# Designing a minibinder for a Dabb family protein

The target is a Dabb family protein from Actinomycetes.

Target sequence: MSSGRGVLLHGEWWDVSALDQKTRREMSRSIEALEEIDVVRSSMTGVDVFDENALIVLIVLDSFDALAEYRSQPAYQSMAQYIQPLGLYPDKMVQFNIEMPQGAPSPGSKQLLHGCQIDASTIDAAARTVIIDQMRELGRQDFVSAATAGIDLLAGDAISQVMFFDSAEGIHEYRQHPLFSELASSIGRGDLPSTSFSLELGDHPW

Starting binder sequence: MREEVKAAIDQIEELLKYPDLSFDEKFILQDIKTVFKRYMDPDDPDGPFDDGTINSYMRLYDIVAEPIKQQ

Structure prediction before any mutation:
Amino acid sequence: MSSGRGVLLHGEWWDVSALDQKTRREMSRSIEALEEIDVVRSSMTGVDVFDENALIVLIVLDSFDALAEYRSQPAYQSMAQYIQPLGLYPDKMVQFNIEMPQGAPSPGSKQLLHGCQIDASTIDAAARTVIIDQMRELGRQDFVSAATAGIDLLAGDAISQVMFFDSAEGIHEYRQHPLFSELASSIGRGDLPSTSFSLELGDHPW
Amino acid sequence: MREEVKAAIDQIEELLKYPDLSFDEKFILQDIKTVFKRYMDPDDPDGPFDDGTINSYMRLYDIVAEPIKQQ
């Protein structure tokens, strides 16, 4: 269920395969503390449901302006100091920044969050439009509760997609849909690097 | 505004050459540069950003850049 006004979805995907479990938990806790920053509407942090080595962070902010404020906060600086020596940036991190004009669903339900980012630097604007249109059409399917797709605000020439499903069953319907096969073919035909994640909301053990 | 943004882009490019930038210094400076470059490019389908957004990122730039300049 959307909030009824637009938001910025700020997401981070971290490859934590090189970290032991104690370090992963400490990193997760330092990131979770960021939800106390005033401009953060909500925060969703957890381990990917299909990849135990992927730590996912999604921060819902009022606007792209709010992202600047968020990063200026002492709590953000403290988290950055913790992550610095882990050596994960830039090679083990992917950042998502995409607007969702309809608003994001409220956390605390059994929703599944799915995101995908495509490196589109090697294809032209027309080819990027085809991929974005495919993502948006998938976002309009009955099993999708909310979605956005478009050119990422910060990640270079990237296309970002974020989708919310009412349940984990939605990801299976998504992956079986003919439009998903078309999207996957478009990505594969271009040999486009991609990052995807899936995070269970509301009942996650975090 | 556009002259200030252009100067900031040039300054960020010089700061990114500094050795031993921390994670957040590199991460934030590269993001600010992207915001500013998209503001300067009216053909960008996700930009230009409005002046309020630019002011917000100028404030962030000032916070991040000042400690680096003093190294």

All structures and binding effects here are computed predictions, not experimental measurements.

## Step 1: Asparagine in place of Phe27

Problem: The starting binder is our template, the design to beat. Its Phe27, in helix 2, packs against the target's Arg71, Tyr89, Met93 and Gln95. Does asparagine here improve predicted binding?

Solution: Yes, and this variant becomes the template. Asn27 only grazes Arg71, Met93 and Gln95. The binder's Asp24 gains a hydrogen bond to target Tyr76, while its Phe23 leaves target Ala80. Removing the bulky ring may let the helix settle more comfortably.

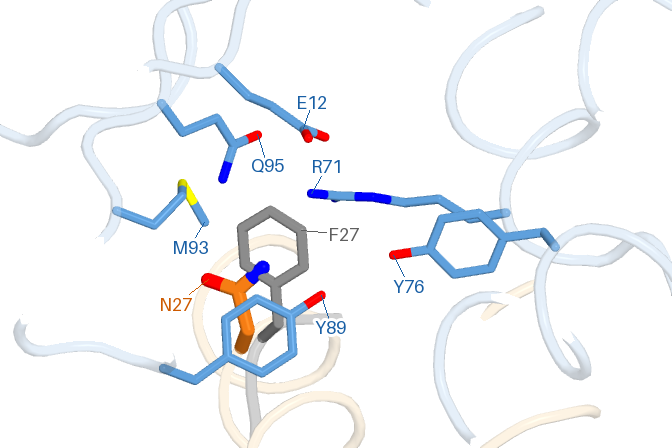
Asparagine (orange) replaces Phe27 (gray) near target Arg71, Tyr89, Met93 and Gln95 (blue). Throughout, dashed lines are the polar contacts of just the one model drawn; only those that persist from model to model count as bonds in the text.

## Step 2: Isoleucine in place of Tyr57

Problem: Binder Tyr57, in helix 3, packs against target Phe64 and Ala68 and hydrogen-bonds to Phe64's backbone. Would you expect isoleucine to destabilise the complex?

Solution: Yes, the predicted loss is severe, and no reliable binding pose emerges. Isoleucine lacks tyrosine's reach and hydroxyl, both of which probably matter.

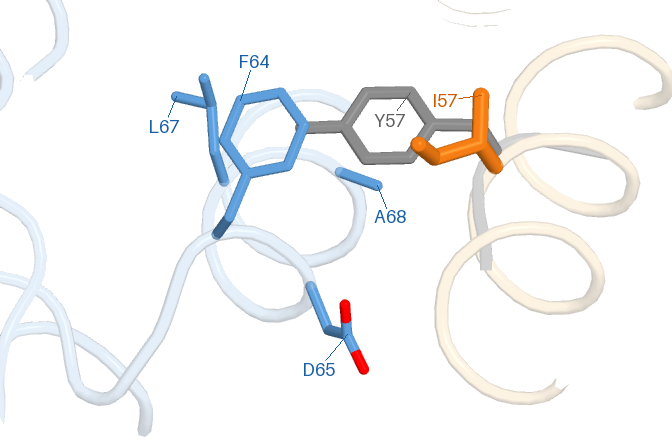
Isoleucine replaces Tyr57, overlaid on the template's pose near target Phe64 and Ala68.

## Step 3: Asparagine in place of Ser56

Problem: Binder Ser56, in helix 3, rests against target Asp65. What's the likely effect of asparagine?

Solution: Likely a loss in binding. Asn56 hydrogen-bonds to Asp65, and binder Pro48 now touches target Leu153, so the contacts leave the decline unexplained.

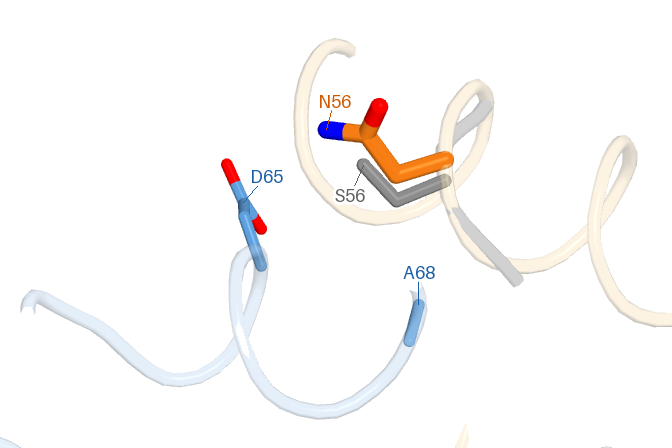
Asparagine replaces Ser56 near target Asp65 and Ala68.

## Step 4: Tryptophan in place of Tyr57

Problem: The template retains Tyr57, with its backbone hydrogen bond and packing at target Phe64 and Ala68. In what direction, if any, would tryptophan move predicted binding?

Solution: Downward. Trp57 preserves those interactions and reaches target Leu67, but binder Asp24 and Ile28 stop packing against target Tyr76 and Arg71, respectively. The larger ring may nudge helix 2 out of position.

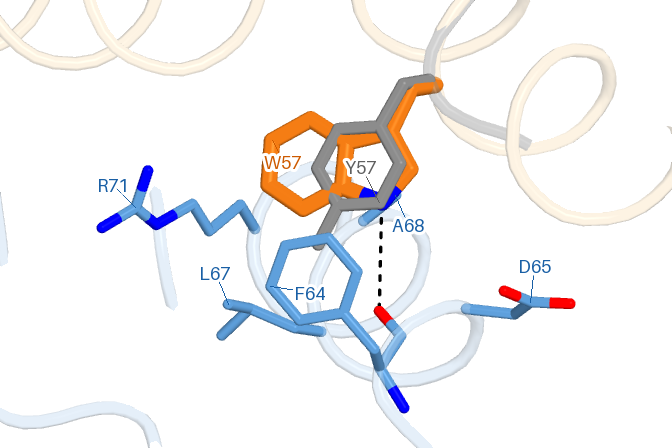
Tryptophan replaces Tyr57 near target Phe64, Leu67 and Ala68.

## Step 5: Isoleucine in place of Leu60

Problem: Binder Leu60, in helix 3, nestles against target Ala68, Arg71 and Ser72. How does isoleucine affect predicted binding strength?

Solution: It falls sharply, and the binder has no convincing placement. Isoleucine is just as hydrophobic but branches closer to the backbone, suggesting that shape matters here.

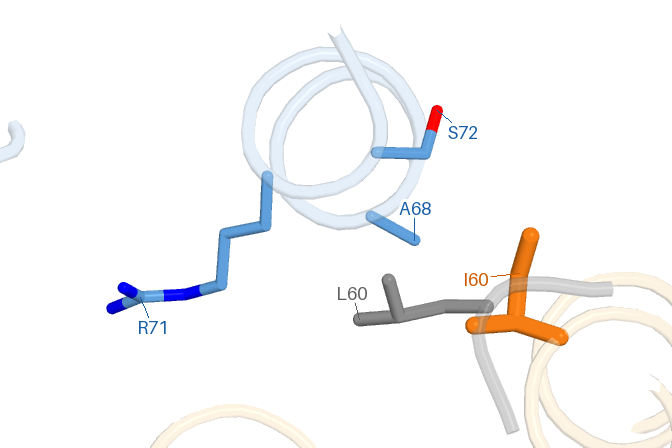
Isoleucine replaces Leu60 near target Ala68, Arg71 and Ser72.

## Step 6: Glutamate in place of Ile28

Problem: Binder Ile28, in helix 2, leans on target Arg71. With glutamate here, how well does the binder bind?

Solution: Probably less well than before. Glu28 forms no salt bridge and merely brushes target Arg71 and Tyr76, while binder Asp24 loses its packing on Tyr76. Nonpolar contact with this arginine seems more useful here than an opposite charge.

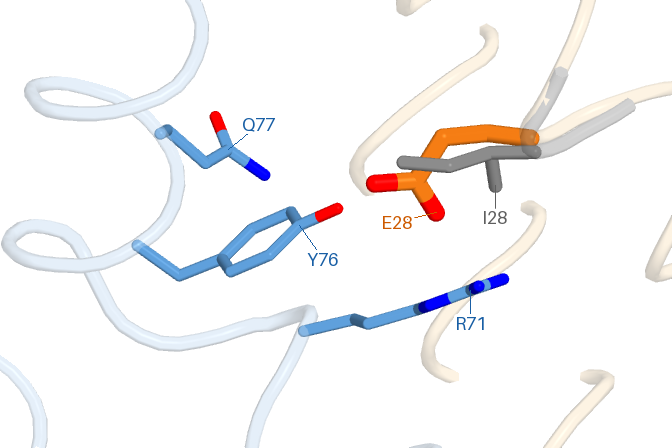
Glutamate replaces Ile28 near target Arg71 and Tyr76.

## Step 7: Leucine in place of Asp31

Problem: Binder Asp31, in helix 2, forms a salt bridge with target Arg71, hydrogen-bonds to Gln95 and touches Leu154. Does leucine improve predicted binding?

Solution: No, it makes it much worse. Leu31 packs against target Leu67, Arg71 and Leu154 but supplies neither polar interaction. Binder Asn27 gains a hydrogen bond to Arg71, while binder Phe23 loses its backbone hydrogen bond to target Gln84. Nonpolar packing apparently cannot replace the carboxylate.

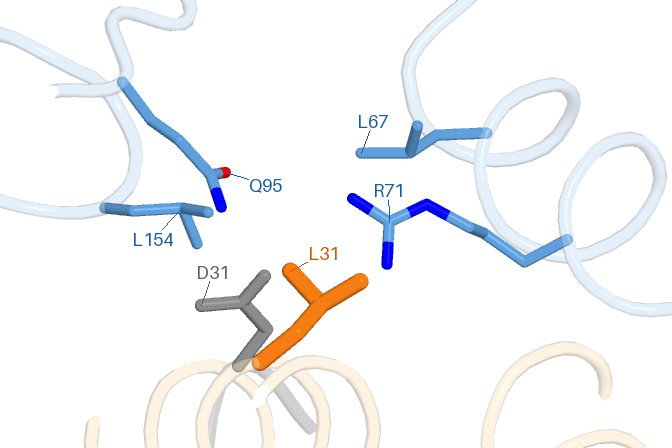
Leucine replaces Asp31 near target Leu67, Arg71, Gln95 and Leu154.

## Step 8: Threonine in place of Asp46

Problem: Binder Asp46, in a loop, touches target Ile151. Would you expect threonine to destabilise the complex?

Solution: No, stability likely stays about the same, and the template is unchanged. Thr46 touches both Ile151 and Leu153, suggesting that neither the old charge nor the added contact matters much.

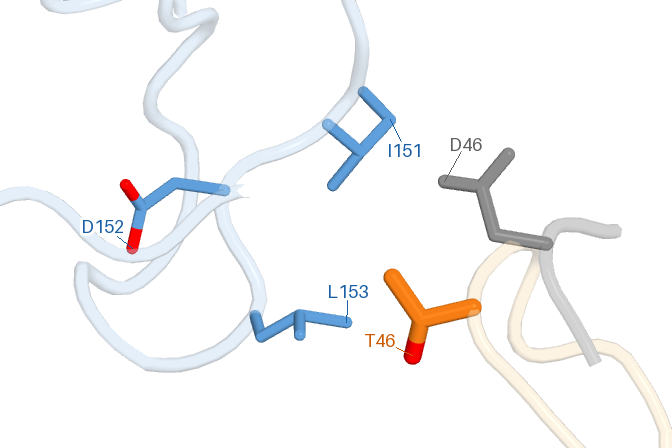
Threonine replaces Asp46 near target Ile151 and Leu153.

## Step 9: Valine in place of Pro45, phenylalanine in place of Asp46

Problem: In that binder loop, Pro45 has no lasting target contact, while Asp46 meets target Ile151. What's the likely effect of valine at 45 with phenylalanine at 46?

Solution: Likely a loss in binding. Val45 also stays clear of the target, and Phe46 finds only Ile151. Losing proline might loosen the loop, or the ring might be too exposed; the two changes cannot be separated.

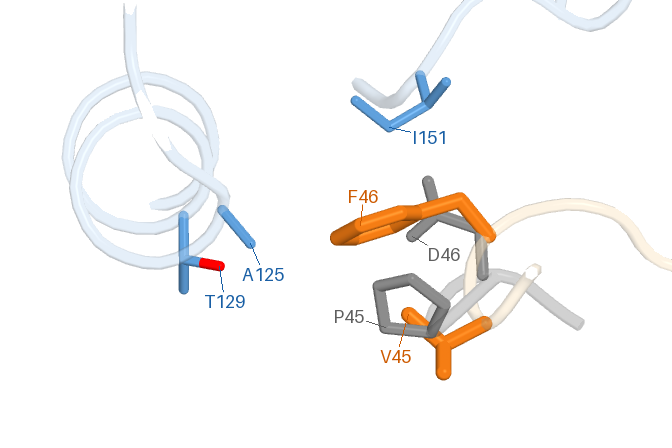
Valine and phenylalanine replace Pro45 and Asp46, shown with target Ala125, Thr129 and Ile151.

## Step 10: Arginine in place of Leu60

Problem: Binder Leu60 still sits against target Ala68, Arg71 and Ser72. Which way, if any, would arginine move predicted binding?

Solution: Steeply downward, leaving no trustworthy pose. A long, positive side chain probably fits badly beside Arg71. Together with the isoleucine result, this suggests a preference for leucine's particular shape.

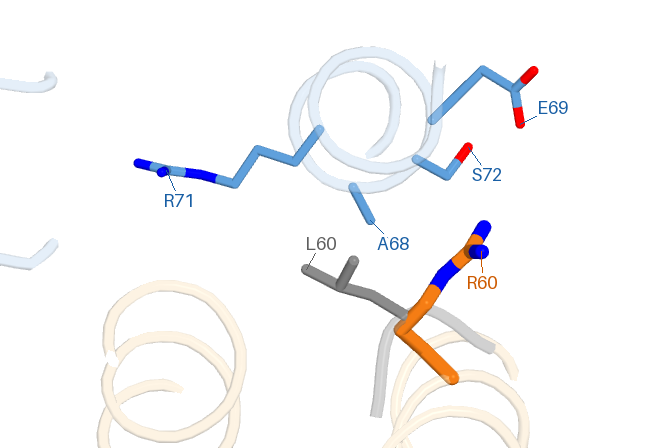
Arginine replaces Leu60 near target Ala68, Arg71 and Ser72.

## Step 11: Leucine in place of Val35

Problem: Binder Val35, in helix 2, packs against target Phe64. What impact does leucine have on predicted binding strength?

Solution: It decreases greatly. Leu35 still meets Phe64, so the contacts offer no explanation, though the space may be too tight for a longer side chain.

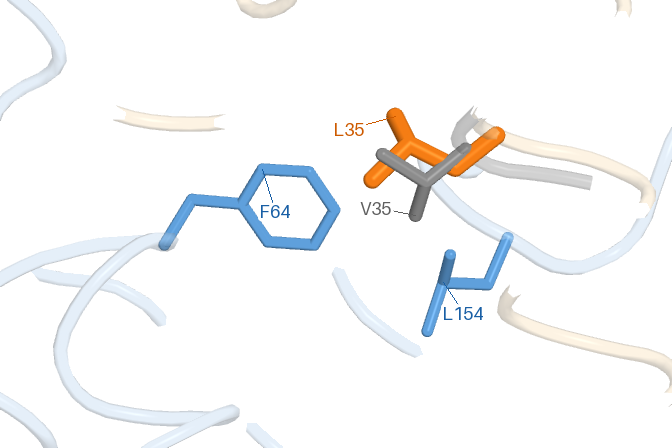
Leucine replaces Val35 near target Phe64 and Leu154.

## Step 12: Arginine in place of Thr34

Problem: Binder Thr34, in helix 2, lies against target Leu154. With arginine here, how well does the binder bind?

Solution: Probably less well. Arg34 touches target Ala155 instead of Leu154, and binder Arg38 stops packing on target Leu153, among other shifts. A compact residue seems to suit this target loop better.

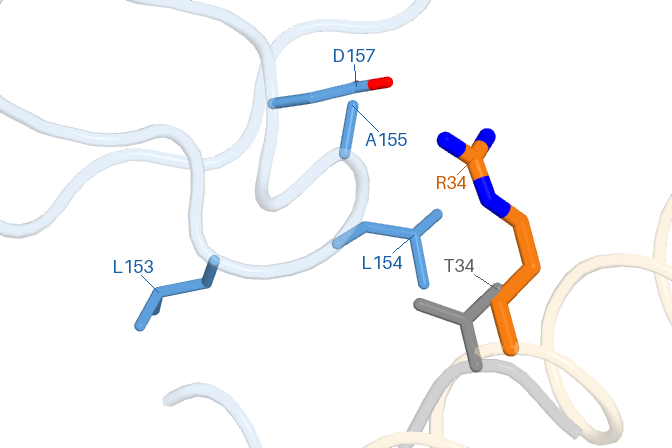
Arginine replaces Thr34 near target Leu153, Leu154 and Ala155.

## Step 13: Phenylalanine in place of Asp24

Problem: Binder Asp24, in helix 2, hydrogen-bonds to target Tyr76 and packs against it and Ala80. Does phenylalanine improve predicted binding?

Solution: Yes, and it joins Asn27 in the template. Phe24 gives up Tyr76 and settles against target Trp14, Ala80 and Ile83. Covering this hydrophobic patch probably outweighs the lost hydrogen bond.

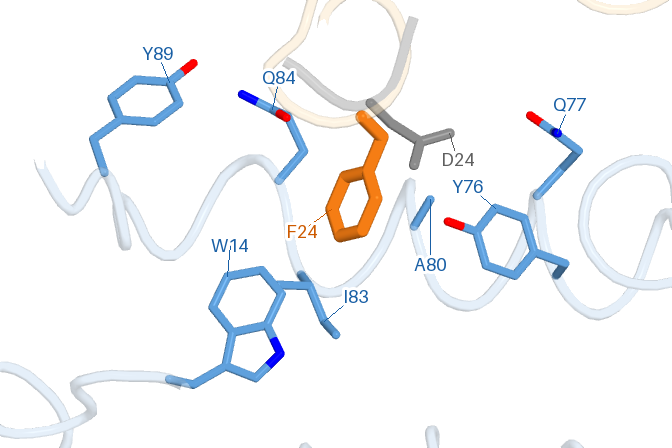
Phenylalanine replaces Asp24 near target Trp14, Tyr76, Ala80 and Ile83.

## Step 14: Leucine in place of Thr53

Problem: Binder Thr53, in helix 3, touches target Phe64 and hydrogen-bonds to Asp65. Would you expect leucine to destabilise the complex?

Solution: No, stability is likely about the same, so the template keeps threonine. Leu53 packs against both target residues, and binder Asn27 against target Met93, perhaps offsetting the missing hydrogen bond.

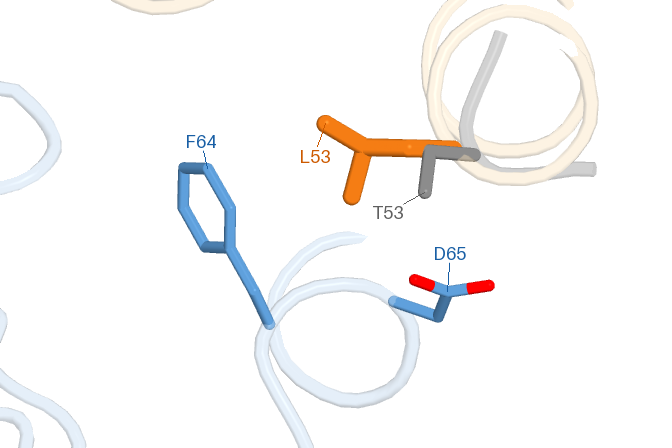
Leucine replaces Thr53 near target Phe64 and Asp65.

## Step 15: Threonine in place of Ser22, phenylalanine in place of Ile63

Problem: The binder's loop residue Ser22 touches target Gln84, while its Ile63, in helix 3, scarcely reaches target Ser72. What's the likely effect of threonine at 22 with phenylalanine at 63?

Solution: Likely a gain in binding, and both enter the template. Thr22 keeps the Gln84 contact, and Phe63 packs against target Ser72 and Gln77. Binder Phe23 and Asn27 also pack against target Lys92 and Met93, respectively. The broader interface may explain the gain, but neither change can be credited alone.

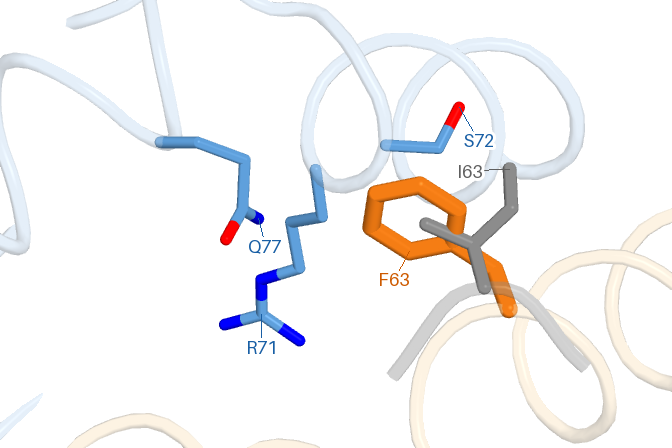
Phenylalanine replaces Ile63 near target Ser72 and Gln77.

## Step 16: Glycine in place of Asp31, lysine in place of Gly52

Problem: Binder Asp31 engages target Arg71, Gln95 and Leu154, while binder Gly52, in helix 3, only skims target Asp65. Which way, if any, would glycine at 31 with lysine at 52 move predicted binding?

Solution: Far downward. Lys52 forms a salt bridge with Asp65, and binder Asn27 hydrogen-bonds to Arg71 and Gln95, but Gly31 retains only a faint contact with Leu154. Losing aspartate is the suspected cause, although this pair cannot establish that.

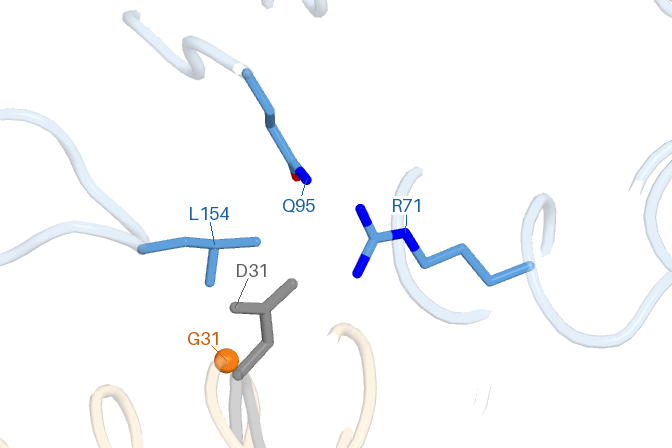
Glycine replaces Asp31 near target Arg71, Gln95 and Leu154.

## Step 17: Arginine in place of Tyr57, methionine in place of Phe63

Problem: Binder Tyr57 packs against target Phe64 and Ala68 and hydrogen-bonds to the backbone, while binder Phe63 covers target Ser72 and Gln77. How do arginine at 57 and methionine at 63 affect predicted binding strength?

Solution: It drops heavily, with no dependable pose. The earlier replacements of Tyr57 make that position a plausible cause, but losing the ring at 63 may also contribute.

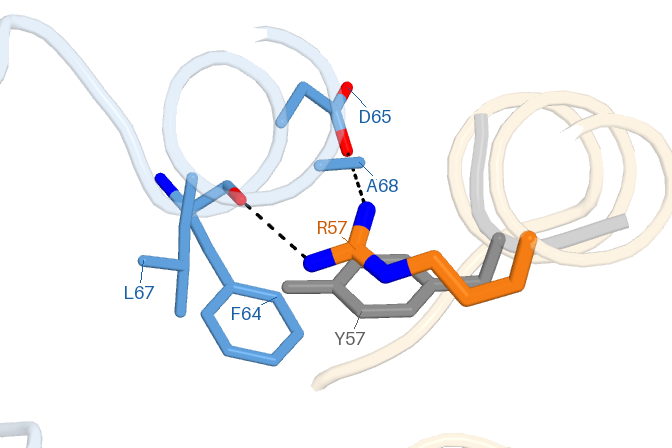
Arginine replaces Tyr57 near target Phe64, Leu67 and Ala68.

## Step 18: Glycine in place of Asp31

Problem: The template's Asp31 has its salt bridge to target Arg71, hydrogen bond to Gln95 and contact with Leu154. With glycine as the only change, how well does the binder bind?

Solution: Probably far less well. Gly31 hardly reaches Leu154, and new hydrogen bonds from binder Asn27 and Thr34 to the target do not compensate. This change alone is thus enough for a loss like that in step 16. Since leucine also fares badly, the missing carboxylate is the likely reason.

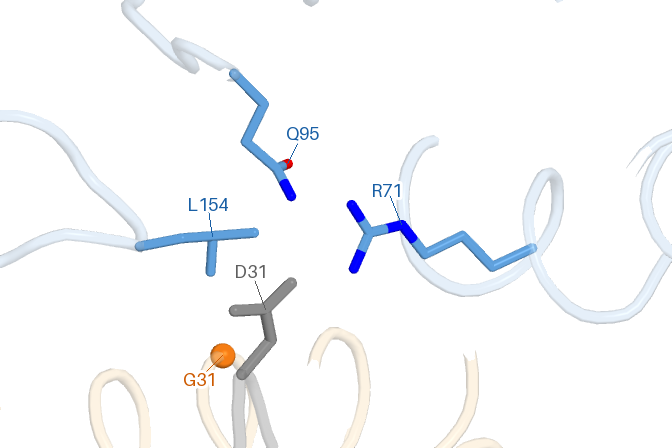
Glycine alone replaces Asp31 near target Arg71, Gln95 and Leu154.

## The final design

The best design is the template from step 15, carrying Thr22, Phe24, Asn27 and Phe63. It is predicted to bind far better than the starting binder, with a confidently modelled interface.

Final sequence: MREEVKAAIDQIEELLKYPDLTFFEKNILQDIKTVFKRYMDPDDPDGPFDDGTINSYMRLYDFVAEPIKQQ

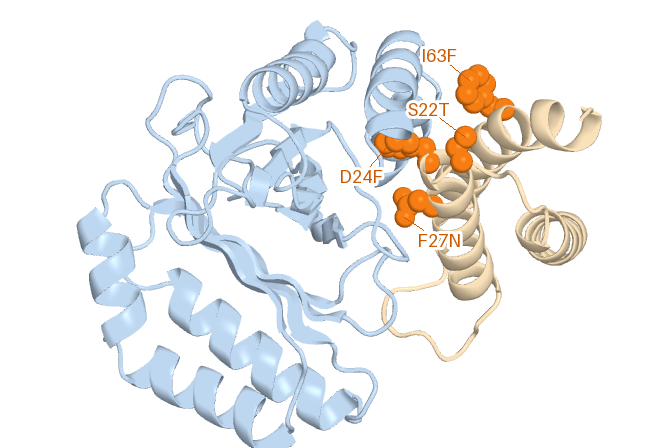
The final complex shows the target in pale blue, the binder in pale orange and the changed side chains as orange spheres.

## What this target wants

The predictions favor aspartate at binder position 31, pairing with target Arg71 and Gln95. They also favor tyrosine at 57, reaching the backbone of target Phe64, leucine at 60 against target Ala68, Arg71 and Ser72, and valine at 35 against Phe64. Even similar side chains fare worse at 35, 57 and 60.

Around that core, the predictions favor phenylalanine at binder position 24 over the target's Trp14, Ala80 and Ile83, asparagine over phenylalanine at 27, and Thr22 with Phe63 as a pair. Binder Phe23 and Arg38 supply hydrogen bonds at target Gln84 and the Asp152–Leu153 backbone, respectively, though neither is varied. Binder positions 46 and 53 tolerate threonine and leucine, respectively.

The predictions argue against glutamate at 28, arginine at 34 or 60, asparagine at 56, and valine at 45 paired with phenylalanine at 46. Above all, they discourage giving up Asp31, Val35, Tyr57 or Leu60.